The target is a DUF4352 domain-containing protein from an uncultured Acetatifactor species, and the sequence used here may be just one domain of it.

Target sequence: MKIPRSYEEPQEETKDKYHVGDTWENKTLRMTYTSCYEFTEYNQYNAPADGNKIICAEFEFENIGSSDTTVMYTDFHGYADGYEVNQSYAPDGTGMDFSVKMSAGRKGTGKVAFEVPEGAQEIEIEFSPNFWTSENVIFVYE

Starting nanobody (VHH): QVQLVESGGGLVQAEGSLRLSCLVSGDDSGIQEMGWYRQAPGKQREFVARITKSGSTDYADSVRGRFTISKDNSKKTLYLQMGSLQPEDTAVYYCRLDAFDVYWGQGTQVTVSS

This is the structural model for those sequences.
Amino acid sequence: MKIPRSYEEPQEETKDKYHVGDTWENKTLRMTYTSCYEFTEYNQYNAPADGNKIICAEFEFENIGSSDTTVMYTDFHGYADGYEVNQSYAPDGTGMDFSVKMSAGRKGTGKVAFEVPEGAQEIEIEFSPNFWTSENVIFVYE
Amino acid sequence: QVQLVESGGGLVQAEGSLRLSCLVSGDDSGIQEMGWYRQAPGKQREFVARITKSGSTDYADSVRGRFTISKDNSKKTLYLQMGSLQPEDTAVYYCRLDAFDVYWGQGTQVTVSS
Repeated sequence: MKIPRSYEEPQEETKDKYHVGDTWENKTLRMTYTSCYEFTEYNQYNAPADGNKIICAEFEFENIGSSDTTVMYTDFHGYADGYEVNQSYAPDGTGMDFSVKMSAGRKGTGKVAFEVPEGAQEIEIEFSPNFWTSENVIFVYE
Repeated sequence: QVQLVESGGGLVQAEGSLRLSCLVSGDDSGIQEMGWYRQAPGKQREFVARITKSGSTDYADSVRGRFTISKDNSKKTLYLQMGSLQPEDTAVYYCRLDAFDVYWGQGTQVTVSS
């Protein structure tokens, strides 16, 4: 059965898109998008496939809650022109093992990288702040 | 510290249904996925179902089509809806949480009589 026009969801969910220098926060985590760039200093073990490039994004985190929190690489997903792309090990050789554990009031930094097509026009990095929400944060690569 | 509390187990006749619940409390940051495992007497603990943060699910072949894993974000609760239960589904069912570390609940007994 089709949903009647008058029963449409009240309005499309609008998620703010964040640019380098912007800060996002919820009740427990503050996150600043500090930089993004193309990474070209890879080696034979982590070079992108022909026709692809490696992009990197860097963040600062602050635990503004009252208990321990952790941000991991699996909290991030990359998209190029709407298609999900794979994370890259290239910048640190350990990008897929990134984990930032913070006790209350502490800060940390993190870096994620993605392999994207060289011709990609819209590259976005999506952060999923916790298991129990469908709310995601969009960071624009530019 | 995270805590996992399973409930919903019990005695049920073959072809019956049960819904298991796993309430998550404490530090639930960094969760990658959650799942259900089971252990019958004298057997190794085996995978039953898992669900990722994005909602993607996977099932053991022996339960595919009969069991459904889901999560209620507002209640911070993982569910396993078990349908068409058979005596071979008899086991202690454990909730598993994969984050930086792996955590297990204490288990809930499911007994299926013929």

The site takes in the target's strand Thr69–Met72, helical residues Thr74 and Asp75, nearby strand residues including His77, and the Ser128–Asn136 loop. Numbering runs sequentially along each chain, with no antibody scheme applied.

All structures and binding outcomes here are computed, and none is measured. Each design mutates the binder and is compared with the incumbent, the best design so far. The first incumbent is the starting nanobody, which has no reliably predicted binding pose.

## Design 1

Engineered into the incumbent, Asp28→Lys/Ile31→Leu leaves predicted binding about the same. In CDR1, Leu31 rests against target Phe131 and Trp132, while Lys28 finds no lasting partner. The hydrophobic contact brings no overall gain, and neither mutation is kept.

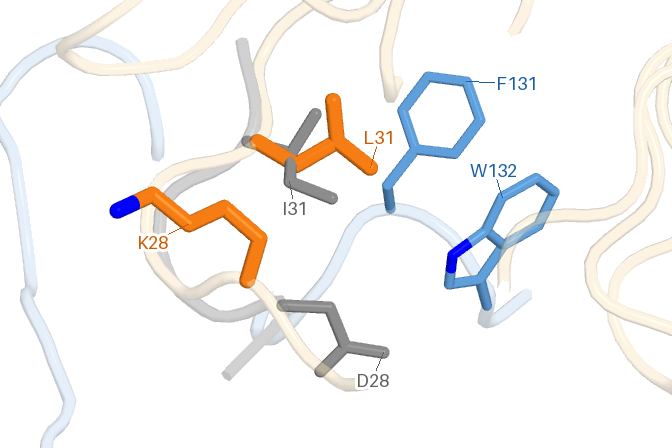
Asp28→Lys/Ile31→Leu beside target Phe131 and Trp132, with old side chains in gray, new ones in orange and target residues in blue. Throughout, dashed lines are the polar contacts of just the one model drawn; the discussion ignores those that don't recur across predictions.

## Design 2

Under Ile51→Ala/Phe100→Leu, the computed affinity hardly moves. Both mutations shrink hydrophobic side chains, in CDR2 and CDR3 respectively. The pose remains uncertain, so there are no contacts to interpret, and the incumbent stands.

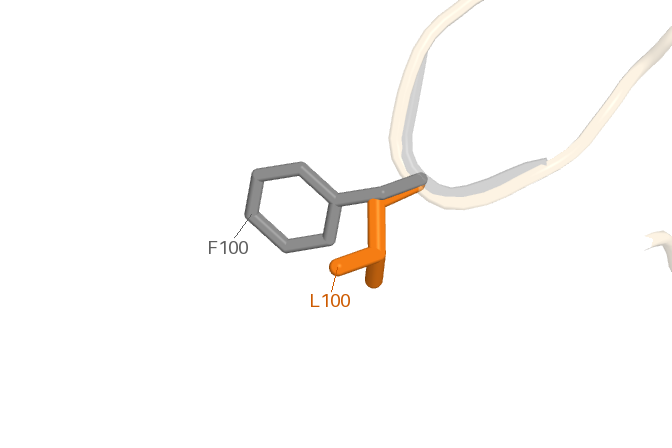
Phe100→Leu, with the old binder laid onto the new pose and no target residue near enough to draw.

## Design 3

Gly30→Asn/Thr52→Met yields a binder predicted to grip the target more firmly, and it becomes the incumbent. A defined pose emerges, with Asn30 in CDR1 hydrogen-bonding to the target's Asp68 backbone and to Thr69, which it also lies against. Met52 in CDR2 only grazes target Phe131. The new amide, which can both donate and accept hydrogen bonds, is the likelier contributor, though the mutations come together.

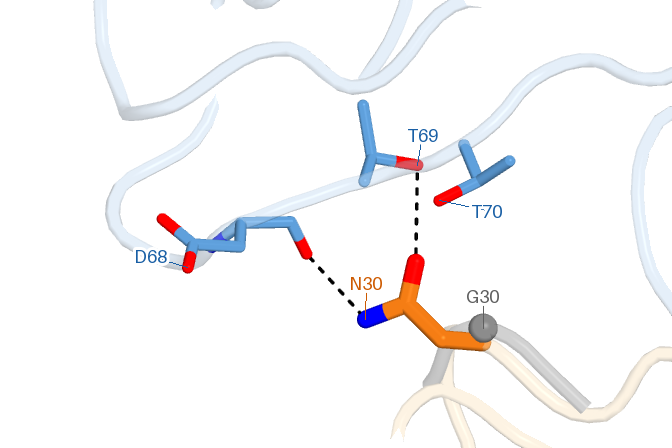
Gly30→Asn beside target Asp68, Thr69 and Thr70, with the old binder laid onto the new pose.

## Design 4

Asp28→Tyr is predicted to be roughly neutral for binding and is not kept. Asp28 hydrogen-bonds to target Trp132 and sits against it, whereas tyrosine only brushes it. The Asp28 contact therefore seems dispensable in this incumbent, and the added ring finds no useful stacking.

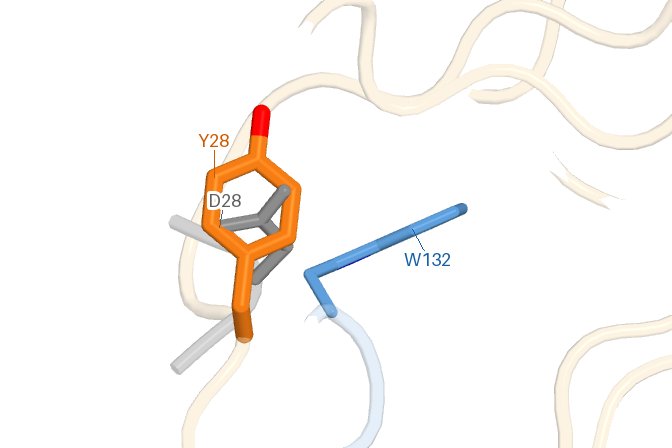
Asp28→Tyr next to target Trp132.

## Design 5

The modelled interface after Asn30→Gly/Ala99→Ser is plausibly less stable, so the incumbent stays. Glycine removes the amide that bonds to target Asp68 and Thr69, and the pose becomes uncertain again. Ala99 in CDR3 has no persistent target contact to lose, which points to Asn30 without ruling out an effect of the serine.

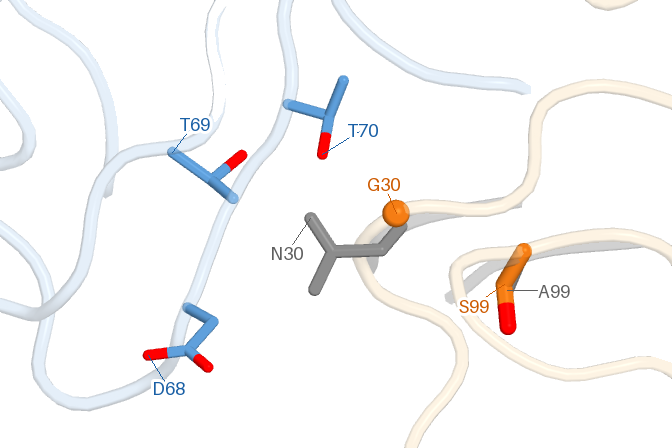
Asn30→Gly/Ala99→Ser near target Asp68, Thr69 and Thr70, with the variant laid onto the earlier pose.

## Design 6

For Lys53→Arg/Ser54→Gln, predicted affinity improves on the incumbent, and both CDR2 mutations carry forward. Arg53 retains the lysine's salt bridge to target Asp75 and adds hydrogen bonds to the backbone of Ser128 and Pro129, as its broad guanidinium group can serve several acceptors at once. Gln54 stays against target His77 and gains a backbone hydrogen bond with Asn136.

Elsewhere, binder Gln32 gains a bond to target Thr74, framework Lys71 bonds to the target's Thr133 backbone, and binder Phe100 meets target Met72. Asn30 loses its earlier contacts, so the gain accompanies a wider rearrangement.

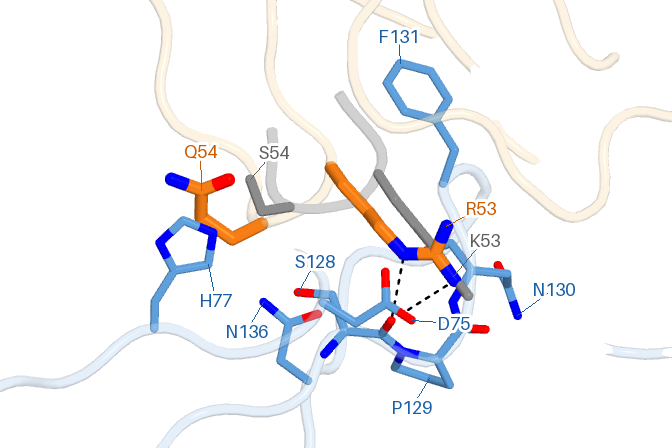
Lys53→Arg/Ser54→Gln with target Asp75, His77, Ser128–Phe131 and Asn136.

## Design 7

Introducing Ile31→Gly/Met34→Val loosens predicted binding, and the pair is dropped. Both original CDR1 side chains lie against target Phe131 and Trp132. Afterwards neither position reaches Trp132: Val34 still meets Phe131, but Gly31 scarcely does. Trimming both probably leaves too little hydrophobic surface against these rings.

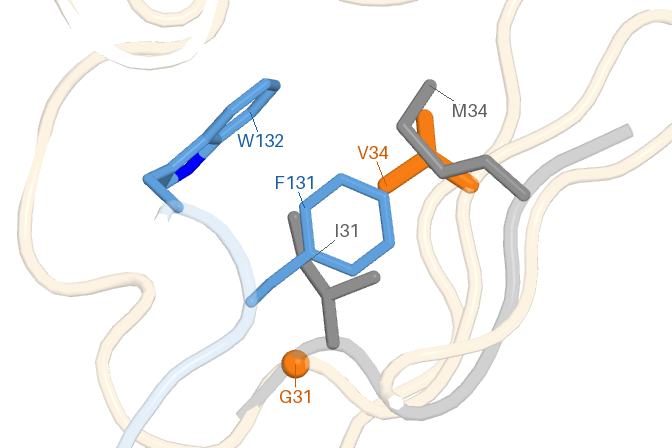
Ile31→Gly/Met34→Val beside target Phe131 and Trp132.

## Design 8

Under Gln32→Ser/Arg53→Asp, the computed affinity falls sharply, and the incumbent stays. No reliable pose remains. In the incumbent, Gln32 hydrogen-bonds to target Thr74 and Asp75, and Arg53 forms a salt bridge with that same Asp75. Serine may be too short to substitute, and aspartate would put a negative charge near another, so either could be responsible.

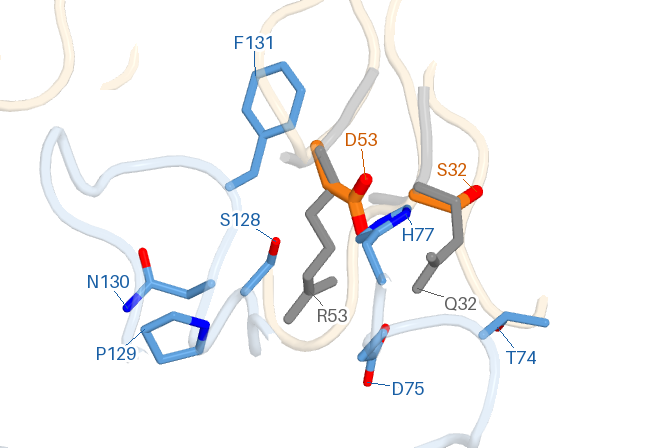
Gln32→Ser/Arg53→Asp with target Thr74, Asp75, His77 and Ser128–Phe131.

## Design 9

Asn30→Gln/Ile31→Phe yields a binder expected to grip the target far less firmly, and it is discarded. The pose is again unresolved. Asn30 only skims target Thr70 in this incumbent, while Ile31 fits against target Phe131 and Trp132. Enlarging these neighbors may crowd CDR1, but their effects cannot be separated.

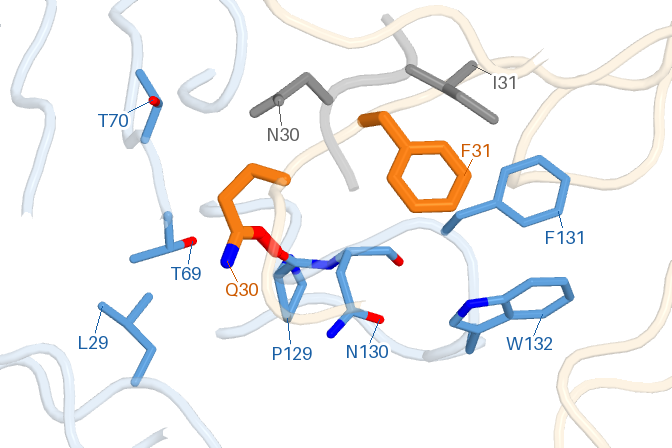
Asn30→Gln/Ile31→Phe near target Thr69, Thr70 and Pro129–Trp132.

## Design 10

Ile31→Val has little predicted effect on binding and is not adopted. Valine keeps the contact with target Phe131 but gives up Trp132. Position 31 apparently tolerates a slightly smaller branched side chain, at least with Met34 still present.

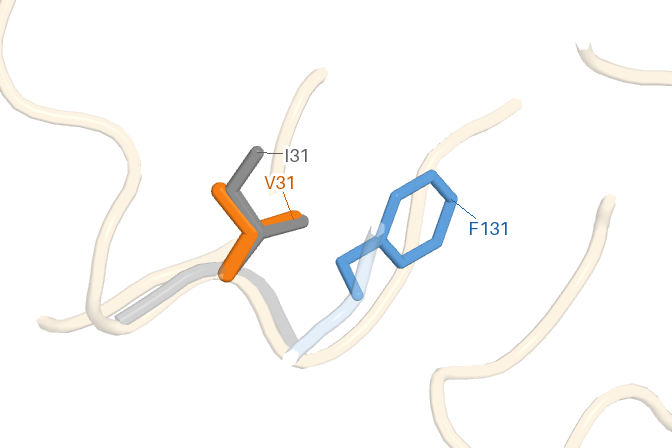
Ile31→Val beside target Phe131, with the old binder laid onto the new pose.

## Design 11

The modelled interface after Gln32→His is plausibly much more stable, making this the new incumbent. Glutamine hydrogen-bonds to target Thr74 and Asp75. Histidine bonds to Thr70 and Asp75 instead, and its ring settles against Thr70, Val71, Met72 and Asp75. Imidazole combines polar nitrogens with a flat packing face, which appears to suit this partly polar, partly hydrophobic spot.

Binder Asn30 regains target Asp68 and Thr69, and binder Asp28 meets target Trp132, while contacts with target Thr133 and Asn136 lapse. As the only mutation, His32 accounts for the net gain.

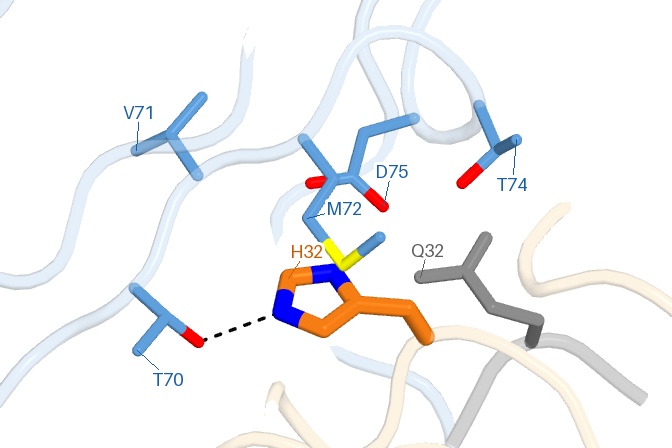
Gln32→His among target Thr70, Val71, Met72, Thr74 and Asp75.

## Design 12

For His32→Gln/Arg53→Lys, predicted affinity declines steeply, and neither reversion is kept. Gln32 bonds to target Thr74 but offers none of the ring's packing. Lys53 holds the salt bridge to target Asp75 and the bond to the Ser128 backbone, but not the one to Pro129. Binder Asp28 and Asn30 also lose contacts, largely undoing the shift seen in design 11.

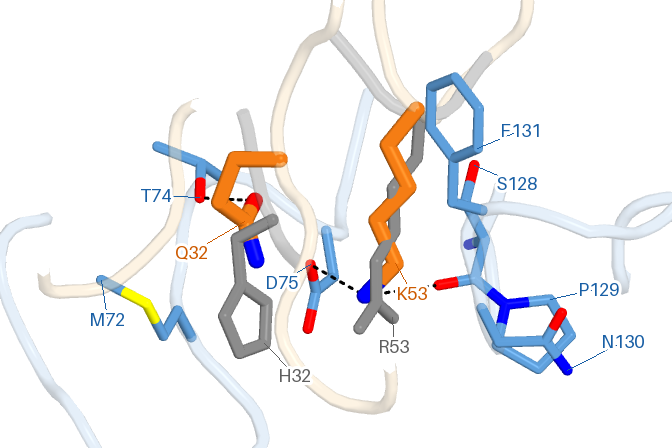
His32→Gln/Arg53→Lys with target Met72, Thr74, Asp75 and Ser128–Phe131.

## Design 13

Built into the incumbent, His32→Leu/Arg53→Lys greatly loosens predicted binding and is set aside. Leucine touches target Met72 but cannot hydrogen-bond to Thr70 or Asp75, and Lys53 again misses the target's Pro129 backbone. Binder Asp28, Asn30 and Phe100 lose some packing too. Hydrophobic bulk seems a poor substitute for histidine, although the lysine may share the blame.

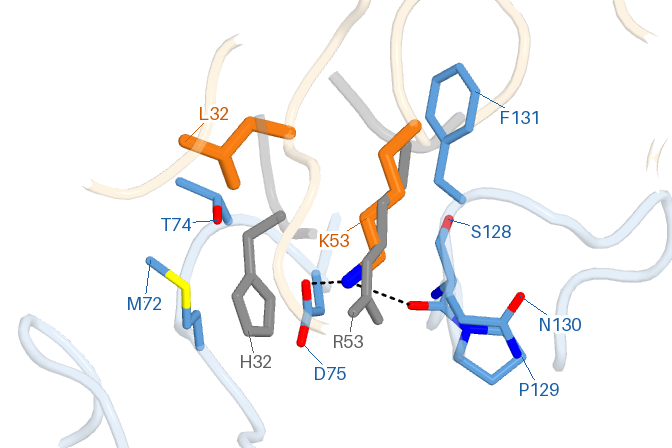
His32→Leu/Arg53→Lys with target Met72, Thr74, Asp75 and Ser128–Phe131.

## Design 14

Under Ile51→Tyr/Gly55→Tyr, the computed affinity moves downward, and the incumbent holds. Tyr51 meets target Phe131 as isoleucine does, and Tyr55 adds a contact with target Ser134. However, binder Asn30 loses its bond to the target's Asp68 backbone, and binder Gln54 its bond to target His77. The bulky rings in CDR2 may nudge the binder out of register.

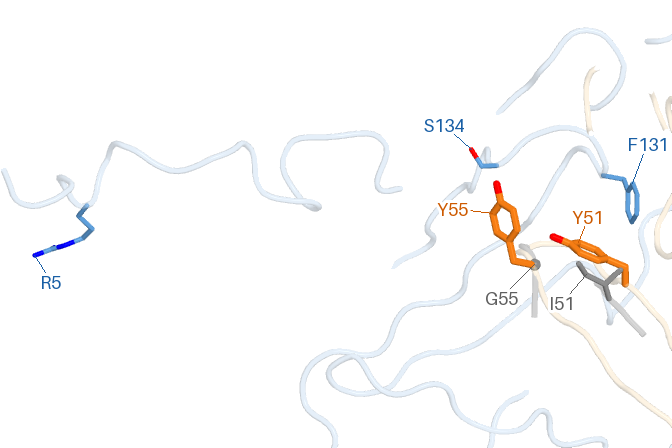
Ile51→Tyr/Gly55→Tyr near target Arg5, Phe131 and Ser134.

## Design 15

Asp28→Phe/Ile51→Val yields a binder predicted to hold the target much less firmly, and it goes no further. Phe28 makes only glancing contact with target Trp132, while Val51 still meets target Phe131. Binder Asn30 loses its bond to target Asp68, and His32 its packing on target Val71 and Asp75. The local changes do not explain so large a drop, especially as Tyr28 was tolerated earlier. A shift of CDR1 may contribute.

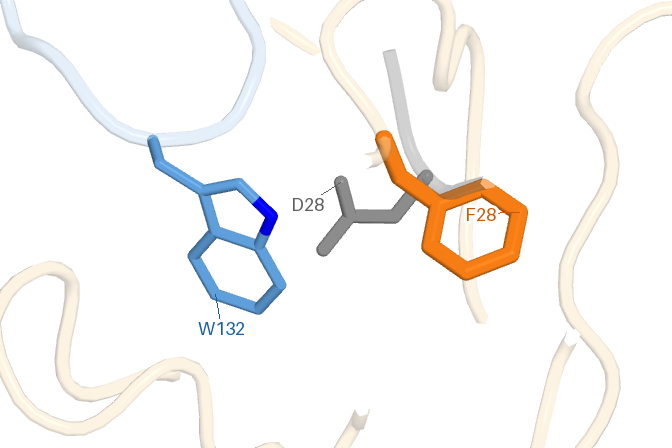
Asp28→Phe next to target Trp132.

## Design 16

Ile31→Leu/Arg53→Lys is predicted to be strongly unfavorable for binding and is not kept. Leu31 preserves the contacts with target Phe131 and Trp132. Lys53 retains the salt bridge to target Asp75 but again lacks the Pro129 backbone bond, and binder Asp28, Asn30 and His32 each lose contact with a partner. Together with designs 12 and 13, this suggests that positive charge alone is insufficient at 53, though the lysine is never tested by itself.

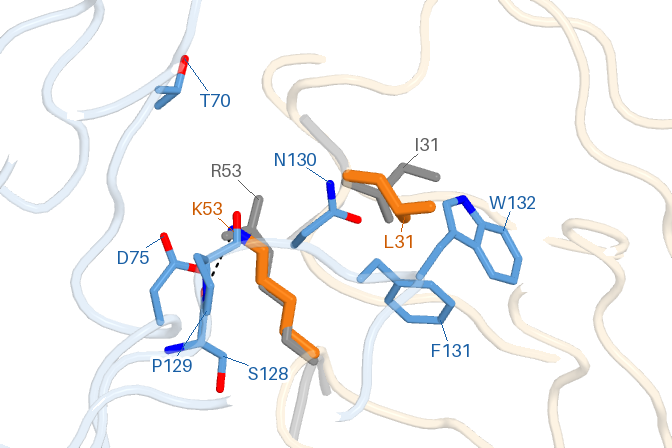
Ile31→Leu/Arg53→Lys with target Thr70, Asp75 and Ser128–Trp132.

## Design 17

The modelled interface after Asn30→Arg is plausibly far less stable, so Asn30 stays. Arginine still reaches target Thr69 and the Thr70 backbone, and even hydrogen-bonds to Thr69, but it loses the Asp68 backbone. Nearby, binder His32 no longer lies against target Thr70 and Val71. The long, charged side chain probably disturbs the close fit of CDR1 along this strand.

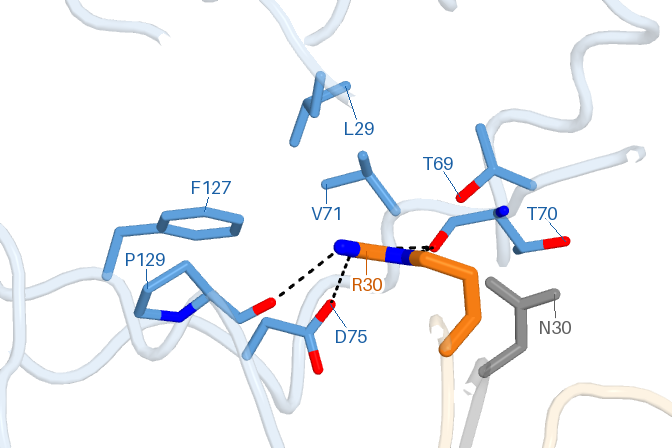
Asn30→Arg near target Thr69–Val71, Asp75, Phe127 and Pro129.

## Design 18

For Glu33→Pro/Asp98→Leu, predicted affinity improves, and the pair enters the incumbent. In CDR3, Leu98 packs against target Met72, which aspartate hardly reaches, a sensible pairing of nonpolar side chains. Pro33 only brushes target Thr74 and Phe131, much as glutamate brushes Phe131, but it may stiffen CDR1. Binder Met52 gains target His77 and Gln54 bonds to target Glu84, while His32 loses its packing on target Asp75. Either mutation could supply the gain.

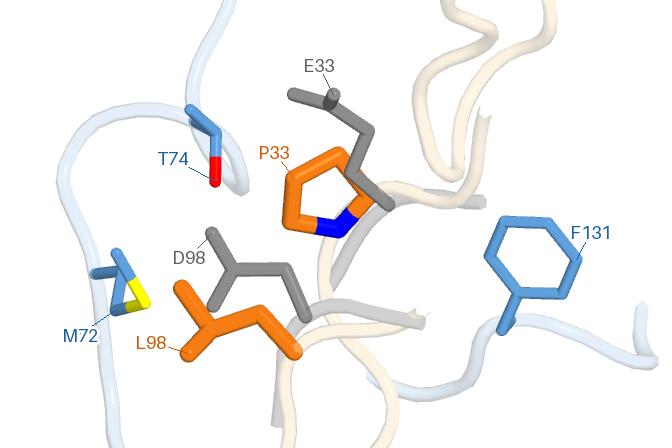
Glu33→Pro/Asp98→Leu with target Met72, Thr74 and Phe131.

## What the target wants

Design 18 is the best overall, with a confidently modelled interface and far better predicted binding than the start. It carries Gly30→Asn/Gln32→His/Glu33→Pro/Thr52→Met/Lys53→Arg/Ser54→Gln/Asp98→Leu.

Final sequence: QVQLVESGGGLVQAEGSLRLSCLVSGDDSNIHPMGWYRQAPGKQREFVARIMRQGSTDYADSVRGRFTISKDNSKKTLYLQMGSLQPEDTAVYYCRLLAFDVYWGQGTQVTVSS

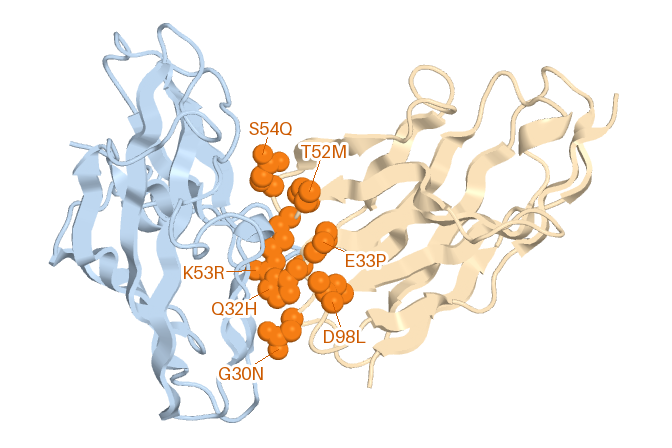
The final complex, with the target in pale blue, the binder in pale orange and side chains that differ from the start as orange spheres.

Along the target's Asp68–Asp75 stretch, the predictions favor compact hydrogen-bonding side chains in CDR1. Binder Asn30 engages target Thr69 and the backbone of Asp68 and Thr70. His32, the best-supported single gain, lays its ring on target Thr70–Met72 while bonding to Asp75 and the Thr70 backbone. Beside them, the binder's nonpolar Leu98 covers target Met72, and Phe100 meets target Asp68, Thr70 and Lys101.

In CDR2, the predictions favor arginine at 53, linking target Asp75 to the Ser128–Pro129 backbone. Binder Gln54 supplies an amide for target His77, Tyr79 and Glu84, with Met52 resting on His77, though neither is tested alone.

The target's Phe131 and Trp132 appear to want medium-sized aliphatic partners, supplied by binder Ile31, Met34 and Ile51, with valine tolerated at 31. Binder Asp28 and framework Val24, Lys71, Asn73 and Lys76 complete the surface around these rings.

The predictions argue most directly against arginine at binder position 30 and glutamine at 32. From paired mutations, they also disfavor glycine or glutamine at 30, serine or leucine at 32, lysine or aspartate at 53, and shrinking 31 and 34 together. No aromatic introduced at 28, 31, 51 or 55 comes with a predicted gain.